A binder for this site on the anti-sigma factor antagonist from Anaerotignum had to solve a problem of mixed chemistry. The surface is largely helical, with isoleucine and leucine side chains lying among small residues and bordered by arginines, lysine and glutamate. Covering the greasy parts meant also accommodating their polar neighbours. All structures and binding outcomes described here were computed, not measured.

Target sequence: MELKFLKRNRTLIIKIDGEIDHHTCEVLRGETDRAFEKMGGKNIIFRMGGVSFMDSSGIGAIIGRYKNIQRLGGRIAVAEANERVEQIFRLSAMQSLIPSFPNIDLALEYVEGGKN

Starting minibinder, the first parent: MKKIEFKVTEEQFQKFMKLVLKKFVKENKDAKSFDKIFDNVFHFFVNPDGTVTVYFEYDDDDEEAVEMVEILEKIKKEN

The predicted pose of the binder on its target:
Amino acid sequence: MELKFLKRNRTLIIKIDGEIDHHTCEVLRGETDRAFEKMGGKNIIFRMGGVSFMDSSGIGAIIGRYKNIQRLGGRIAVAEANERVEQIFRLSAMQSLIPSFPNIDLALEYVEGGKN
Amino acid sequence: MKKIEFKVTEEQFQKFMKLVLKKFVKENKDAKSFDKIFDNVFHFFVNPDGTVTVYFEYDDDDEEAVEMVEILEKIKKEN
């Protein structure tokens, strides 16, 4: 699993490539939390087009970051989800908490346009 | 320590997840609580036939885990 971080305005963009599972999930949580603390901001976008596999640990890591952002009054979104990610999101009812967008520009418009 | 496994339909699992997420979000659980539950207590994977295997590993005094198991048991009995 590889992670890349980019800050744009008040949004931390996290590009995830590879597998999100029980072994890699601690790295995802730790690096995301560290990057958000260091770079600041209010919102998170996960770019998930390169995610090849995700299990329950991955879902939990994303929900945990949703709770962190919710407490700050920010927004969270997913961008560029592939068929695998879309399937697991639908199955786990993640769309009830976190909207998914086909590209980063739409995700940015959502997270930065709101005042929540 | 208890270990329990369910095999459920995709629809049953979606109903379960909707109820669990709605409850935990309304109870204002923090990120660490979700990390613990989804990393240590609750696991799922999609079987080749489209069903979902759900696995729980928890101690008897873990009230959240017990509640999750009870929710899924009720859903499975309804169908």

## Mutant 1

Q14R+A31L+D35W+F44S made the modelled interaction much weaker, leaving no reliable pose. In the parent, binder Asp35 had formed salt bridges with target Arg29 and Arg65, which tryptophan cannot do. Binder Gln14 had hydrogen-bonded to the target's Arg90 backbone, while binder Ala31 and Phe44 lay against target Gly64 and Ser56. Lost charge pairing, crowding or lost packing could each have contributed.

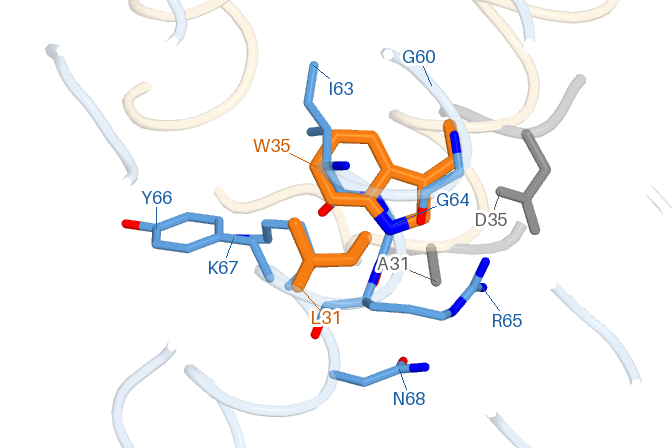
D35W and A31L overlaid on the parent's pose near target Gly64 and Arg65, with old side chains gray, new ones orange and target residues blue. In every panel, a dashed line is a polar contact in that particular model; the text follows the consensus of the predictions, so the two can differ.

## Mutant 2

With F13L+L21Y+A31G, the modelled interaction got stronger. Tyr21, in the binder's first helix, kept the leucine's contacts with target Ile63, Ala93 and Leu97, reached Met94, and hydrogen-bonded to the Ser92 backbone. A ring tipped with a hydroxyl plausibly suited this greasy patch with its available backbone, though the change was not tested alone. Binder Leu13 still touched target Leu91, whereas binder Gly31 made no steady contact. This mutant became the parent.

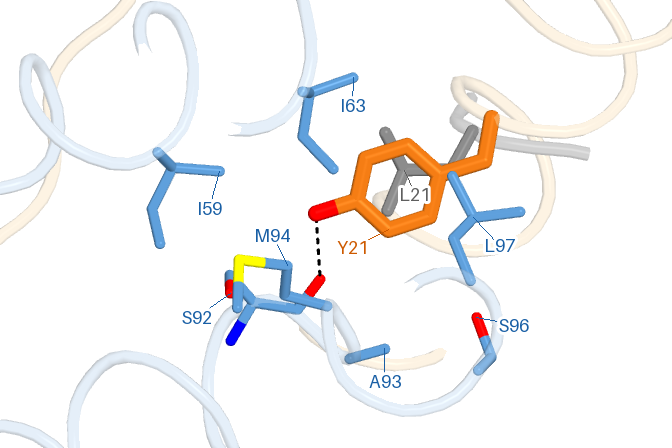
L21Y beside target Ile63, Ser92, Ala93, Met94 and Leu97.

## Mutant 3

L13K+F42Y was computed to be strongly unfavorable, and no trustworthy pose emerged. Binder Phe42 had no stable target contact in the parent, but binder Leu13 had rested on target Leu91. Putting a charge into that hydrophobic contact was the likelier fault.

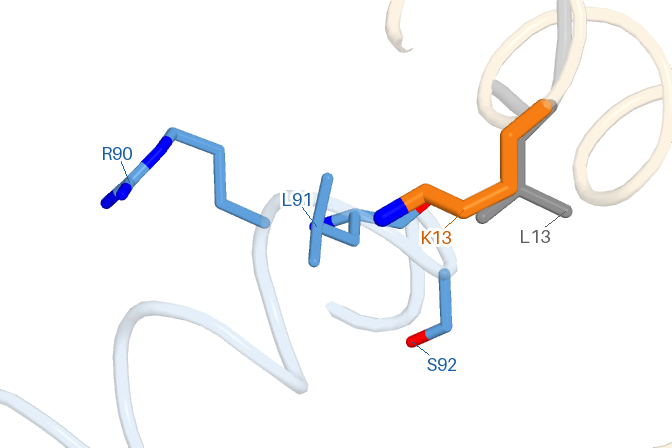
L13K overlaid on the parent's pose near target Arg90, Leu91 and Ser92.

## Mutant 4

For L13D+Q14R+Y21E, the modelled interaction weakened sharply and the binder could not be placed with confidence. All these changes put charges on the contact face of the first helix. The carboxylates replaced side chains that had covered target Leu91, Ile63 and Leu97, where shedding their water would probably have been costly.

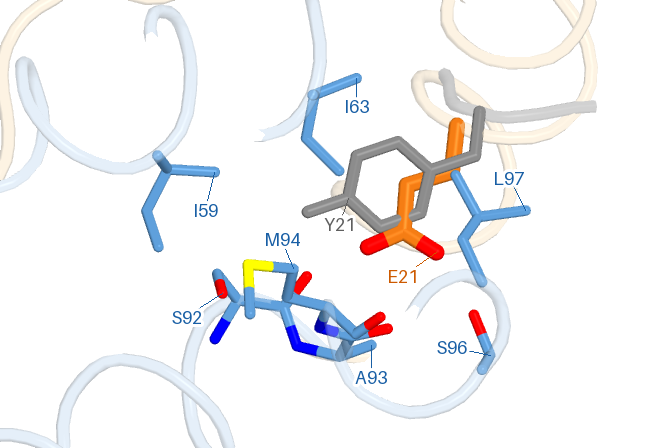
Y21E overlaid on the parent's pose among target Ile63, Met94 and Leu97.

## Mutant 5

L13V+K18W gave a much weaker modelled interaction. Binder Val13 still reached target Leu91, but binder Trp18 lost the lysine's contact with target Ala93. The binder's Gln14 also lost its hydrogen bond to target Arg90, and its Tyr21 left target Ile63. The first helix may have sat less well, despite new contacts elsewhere.

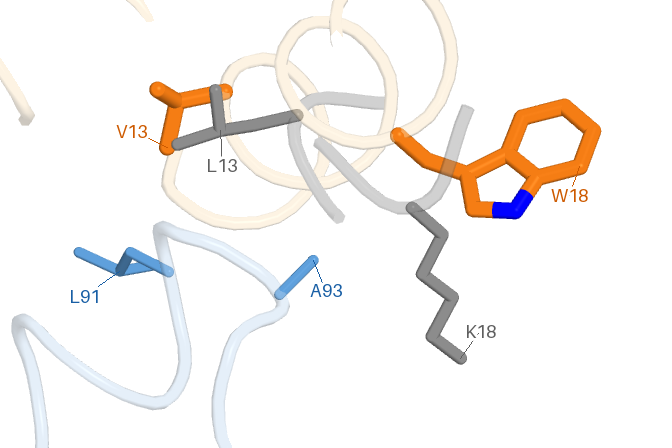
L13V and K18W with target Leu91 and Ala93.

## Mutant 6

The computed effect of L13I+V25M+F38Y+F44M was very unfavorable. On the binder's second strand, Met44 kept target Ile88 and Ser92 but missed Leu91, which the phenylalanine had reached. Binder Tyr38 traded target Ile59 for Ser56, and binder Met25 only grazed target Lys67 where valine had touched Ile63 and Tyr66. Although binder Ile13 held on to target Leu91, the hydrophobic fit appeared poorer overall.

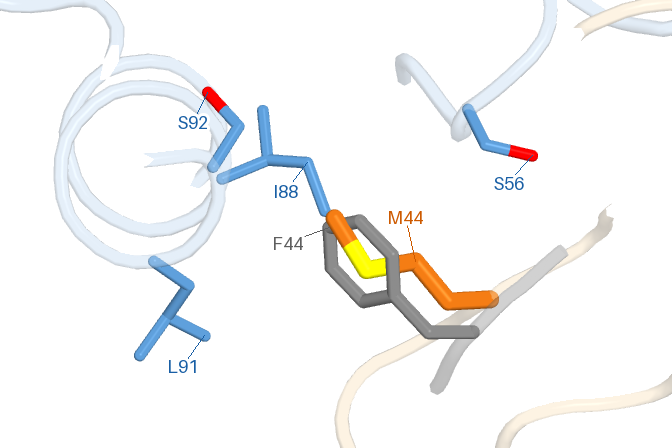
F44M near target Ser56, Ile88, Leu91 and Ser92.

## Mutant 7

V46Q+I71E strengthened the modelled interaction. On the second strand, binder Val46 had only brushed target Gln87 and Leu91. The longer glutamine hydrogen-bonded to the former and lay against the latter, apparently a good match for a partly polar edge. Binder position 71, in the third helix, made no steady target contact before or after, so any contribution was presumably indirect. Both changes were carried forward.

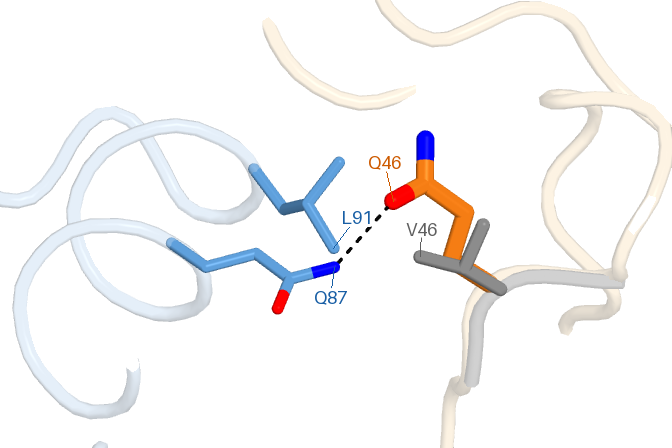
V46Q beside target Gln87 and Leu91.

## Mutant 8

The modelled interaction got weaker with K18W+F24I+F38V. In the binder's second helix, Phe38 had covered target Ile59 and Gly60, whereas valine scarcely reached Gly60. Glycine leaves an open spot on a helix, which a broad ring probably filled better. Binder Trp18 touched target Ser96 and Leu97 in place of Ala93, and binder position 24 remained marginal.

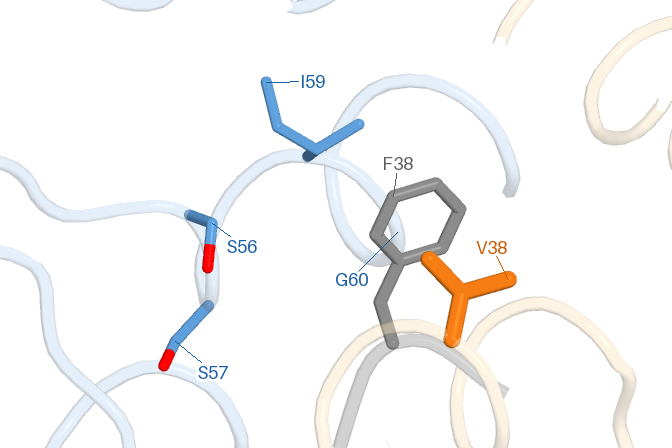
F38V near target Ile59 and Gly60.

## Mutant 9

F24H+D35H+F44L was computed to be unfavorable. Binder His35 hydrogen-bonded to target Arg29 but lacked the aspartate's salt bridges to Arg29 and Arg65. Binder Leu44 touched only target Ser56, giving up Ile88, Leu91 and Ser92, and binder His24 made no lasting contact. Either the lost charge or the lost ring could have explained the decline.

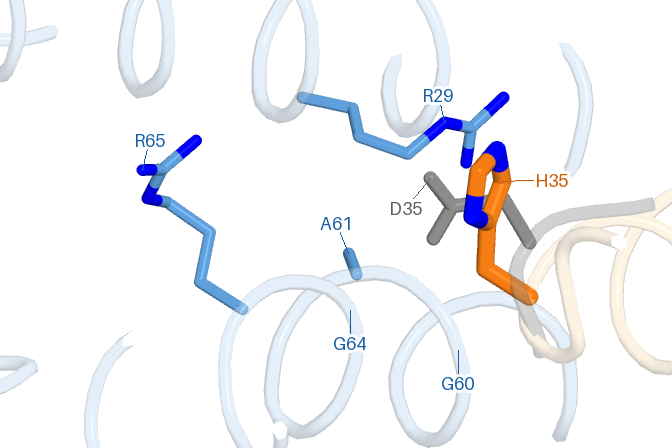
D35H near target Arg29, Gly60 and Arg65.

## Mutant 10

Y21R+F24Y+F38Y+H43P weakened the modelled interaction greatly, with no dependable pose. Arginine brought a charge where binder Tyr21 had covered target Ile63, Met94 and Leu97. Proline, which lacks a backbone NH, may also have distorted the binder strand carrying Phe44. The effects of the new tyrosines could not be separated from these.

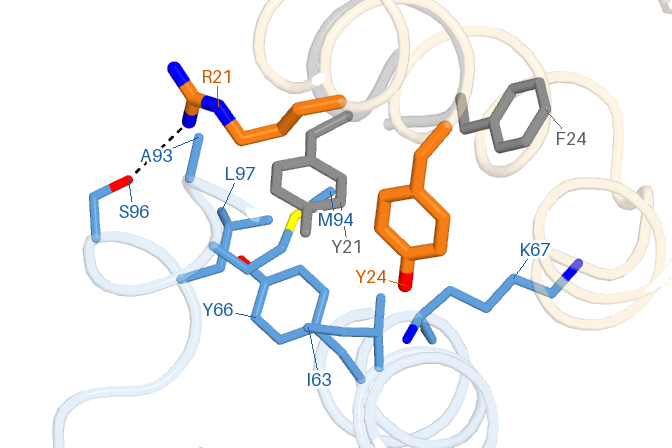
Y21R and F24Y with target Ile63, Lys67, Met94 and Leu97.

## Mutant 11

After E27K+D35G+Q46E, the modelled interaction was weaker. Binder Glu46 preserved the glutamine's contacts with target Gln87 and Leu91, and binder Lys27 merely skimmed target Lys67. The clearest loss was at binder position 35, where glycine abandoned target Arg29 and Arg65 and may also have loosened the helix.

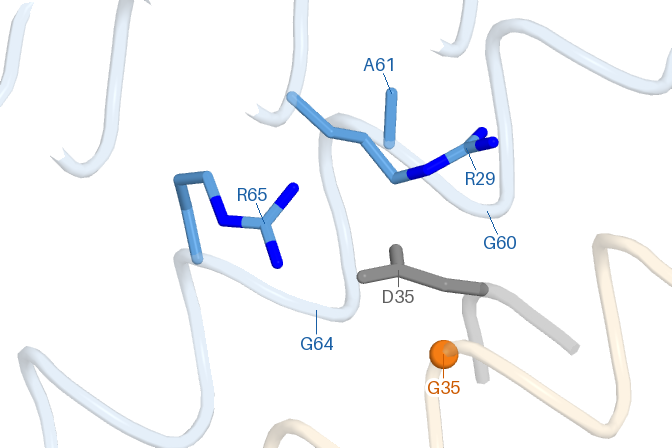
D35G near target Arg29 and Arg65.

## Mutant 12

K18Y+F24T+E27D+F44M came out as highly unfavorable in the computation. Binder Met44 touched target Ile59 and Ile88 but lost Leu91, Ser92 and the backbone hydrogen bond to Ser56. Binder Tyr18 left target Ala93, and binder Asp27 stayed clear of the target. A new hydrogen bond involving backbone, between binder Thr24 and target Lys67, evidently did not compensate.

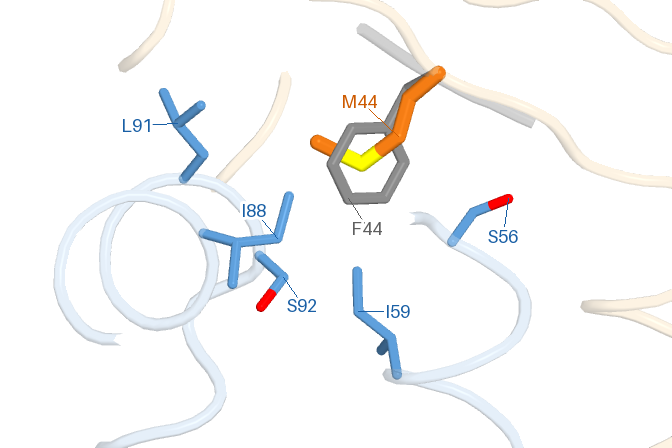
F44M among target Ser56, Ile59, Ile88, Leu91 and Ser92.

## Mutant 13

V25E+D30S+F34I+D39K made the modelled interaction stronger. Binder Val25 had rested on target Tyr66 and Leu97; glutamate instead hydrogen-bonded to Tyr66 and Gln70 and formed a salt bridge with Lys67. Binder Lys39 paired with target Glu26, replacing the aspartate's links to Arg29 and His22. Binder Ile34 kept target Ile63 and added Gly64 and Lys67, while binder Ser30 lightly touched target Asn68 and Arg71. Better matching of the polar border was a plausible cause, though no single change could be credited. This mutant became the parent.

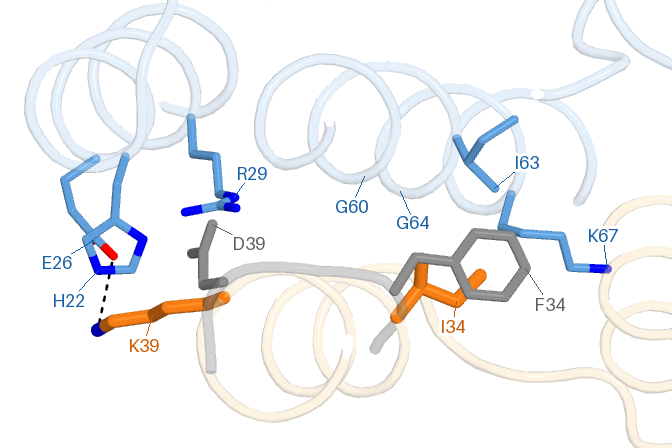
F34I and D39K with target Glu26, Arg29, Ile63, Gly64 and Lys67.

## Mutant 14

With K18L+N28D, the modelled interaction weakened. Binder Leu18 touched target Ala93 just as lysine had. In the loop after the binder's first helix, however, Asp28 lost the asparagine's backbone hydrogen bond with target Arg71. Nearby, binder Gly31 released target Asn68 and binder Ile34 lost target Gly64 and Lys67, suggesting that the loop had shifted.

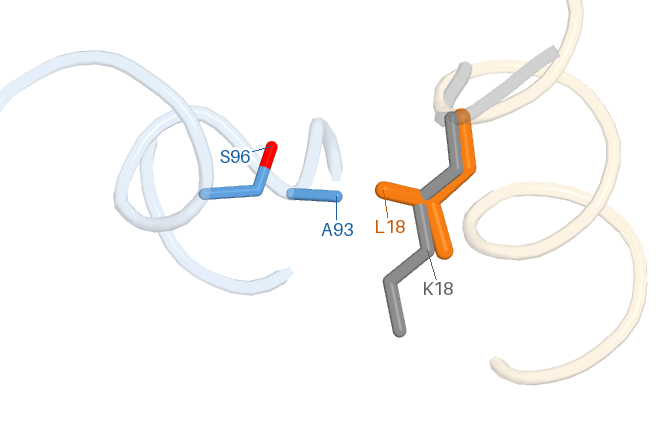
K18L beside target Ala93 and Ser96.

## Mutant 15

E10L+Y21R+D35E+F44H was computed to be severely unfavorable and yielded no convincing pose. Leucine could not keep binder Glu10's salt bridge to target Arg90. More polar side chains also replaced binder Tyr21 and Phe44, which had covered target Ile63, Leu97 and Ile88. Amid these changes, the milder D35E could not be judged.

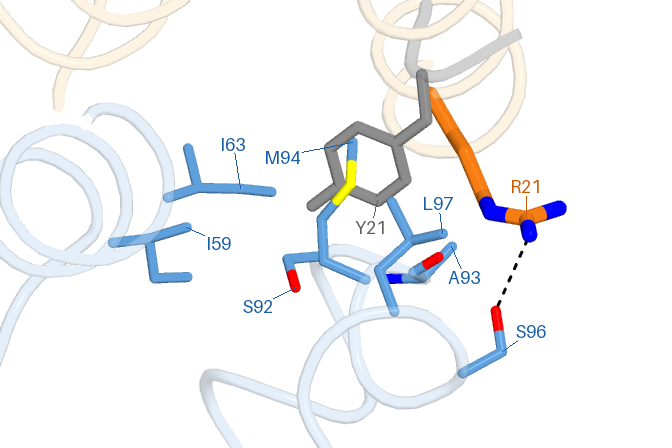
Y21R near target Ile63, Ser92, Ala93 and Leu97.

## Mutant 16

E10Y+E25A+Q46F left the modelled interaction far weaker and the pose uncertain. The new side chains could not reproduce the binder's salt bridges from Glu10 and Glu25 to target Arg90 and Lys67, and phenylalanine could not hydrogen-bond to target Gln87. Those polar partners probably mattered more than added hydrophobic surface.

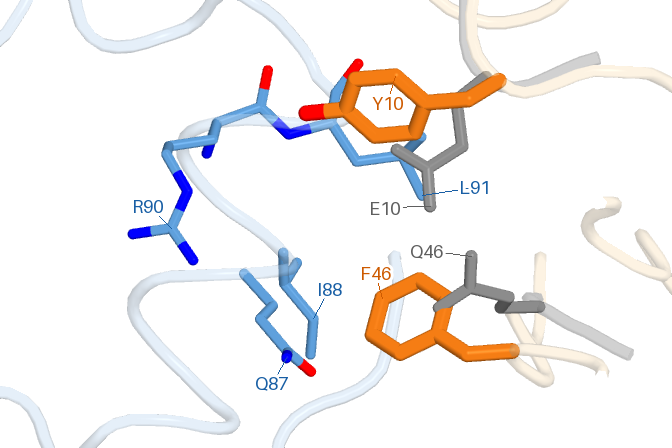
E10Y and Q46F with target Gln87, Arg90 and Leu91.

## The final design

Mutant 13 was the best overall, carrying F13L+L21Y+V25E+D30S+A31G+F34I+D39K+V46Q+I71E. Its modelled interaction was much stronger than the starting design's, and its interface was predicted with confidence.

Final sequence: MKKIEFKVTEEQLQKFMKLVYKKFEKENKSGKSIDKIFKNVFHFFQNPDGTVTVYFEYDDDDEEAVEMVEELEKIKKEN

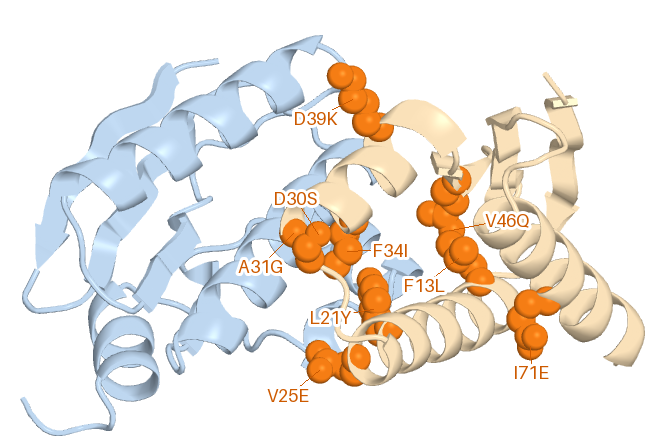
The final complex, with the target pale blue, the binder pale orange and side chains that differ from the start as orange spheres.

## What this target wants

The predictions favored a hydrophobic center with matched polar partners around it, although changes always came in groups, so individual preferences remained inferences. In the center, binder Leu13 covered target Leu91, and binder Tyr21 lay across target Ile63, Ala93 and Leu97 while hydrogen-bonding to the Ser92 backbone. Binder Ile34 also met target Ile63, and the binder's phenylalanines at 38 and 44 covered target Ile59 and Gly60, and Ser56, Ile88 and Ser92, respectively.

At the border, the predictions favored acids at binder positions 10, 25 and 35, facing target Arg90, Lys67 and Arg65, and lysine at binder 39, facing target Glu26. Binder glutamines at 14 and 46 supplied hydrogen bonds to the target's Arg90 backbone and Gln87.

The changes to avoid, by these predictions, were charges at binder positions 13 and 21, replacement of Phe38 or Phe44, bulky hydrophobic substitutes for Lys18, and removal of the acids at 10, 25 and 35.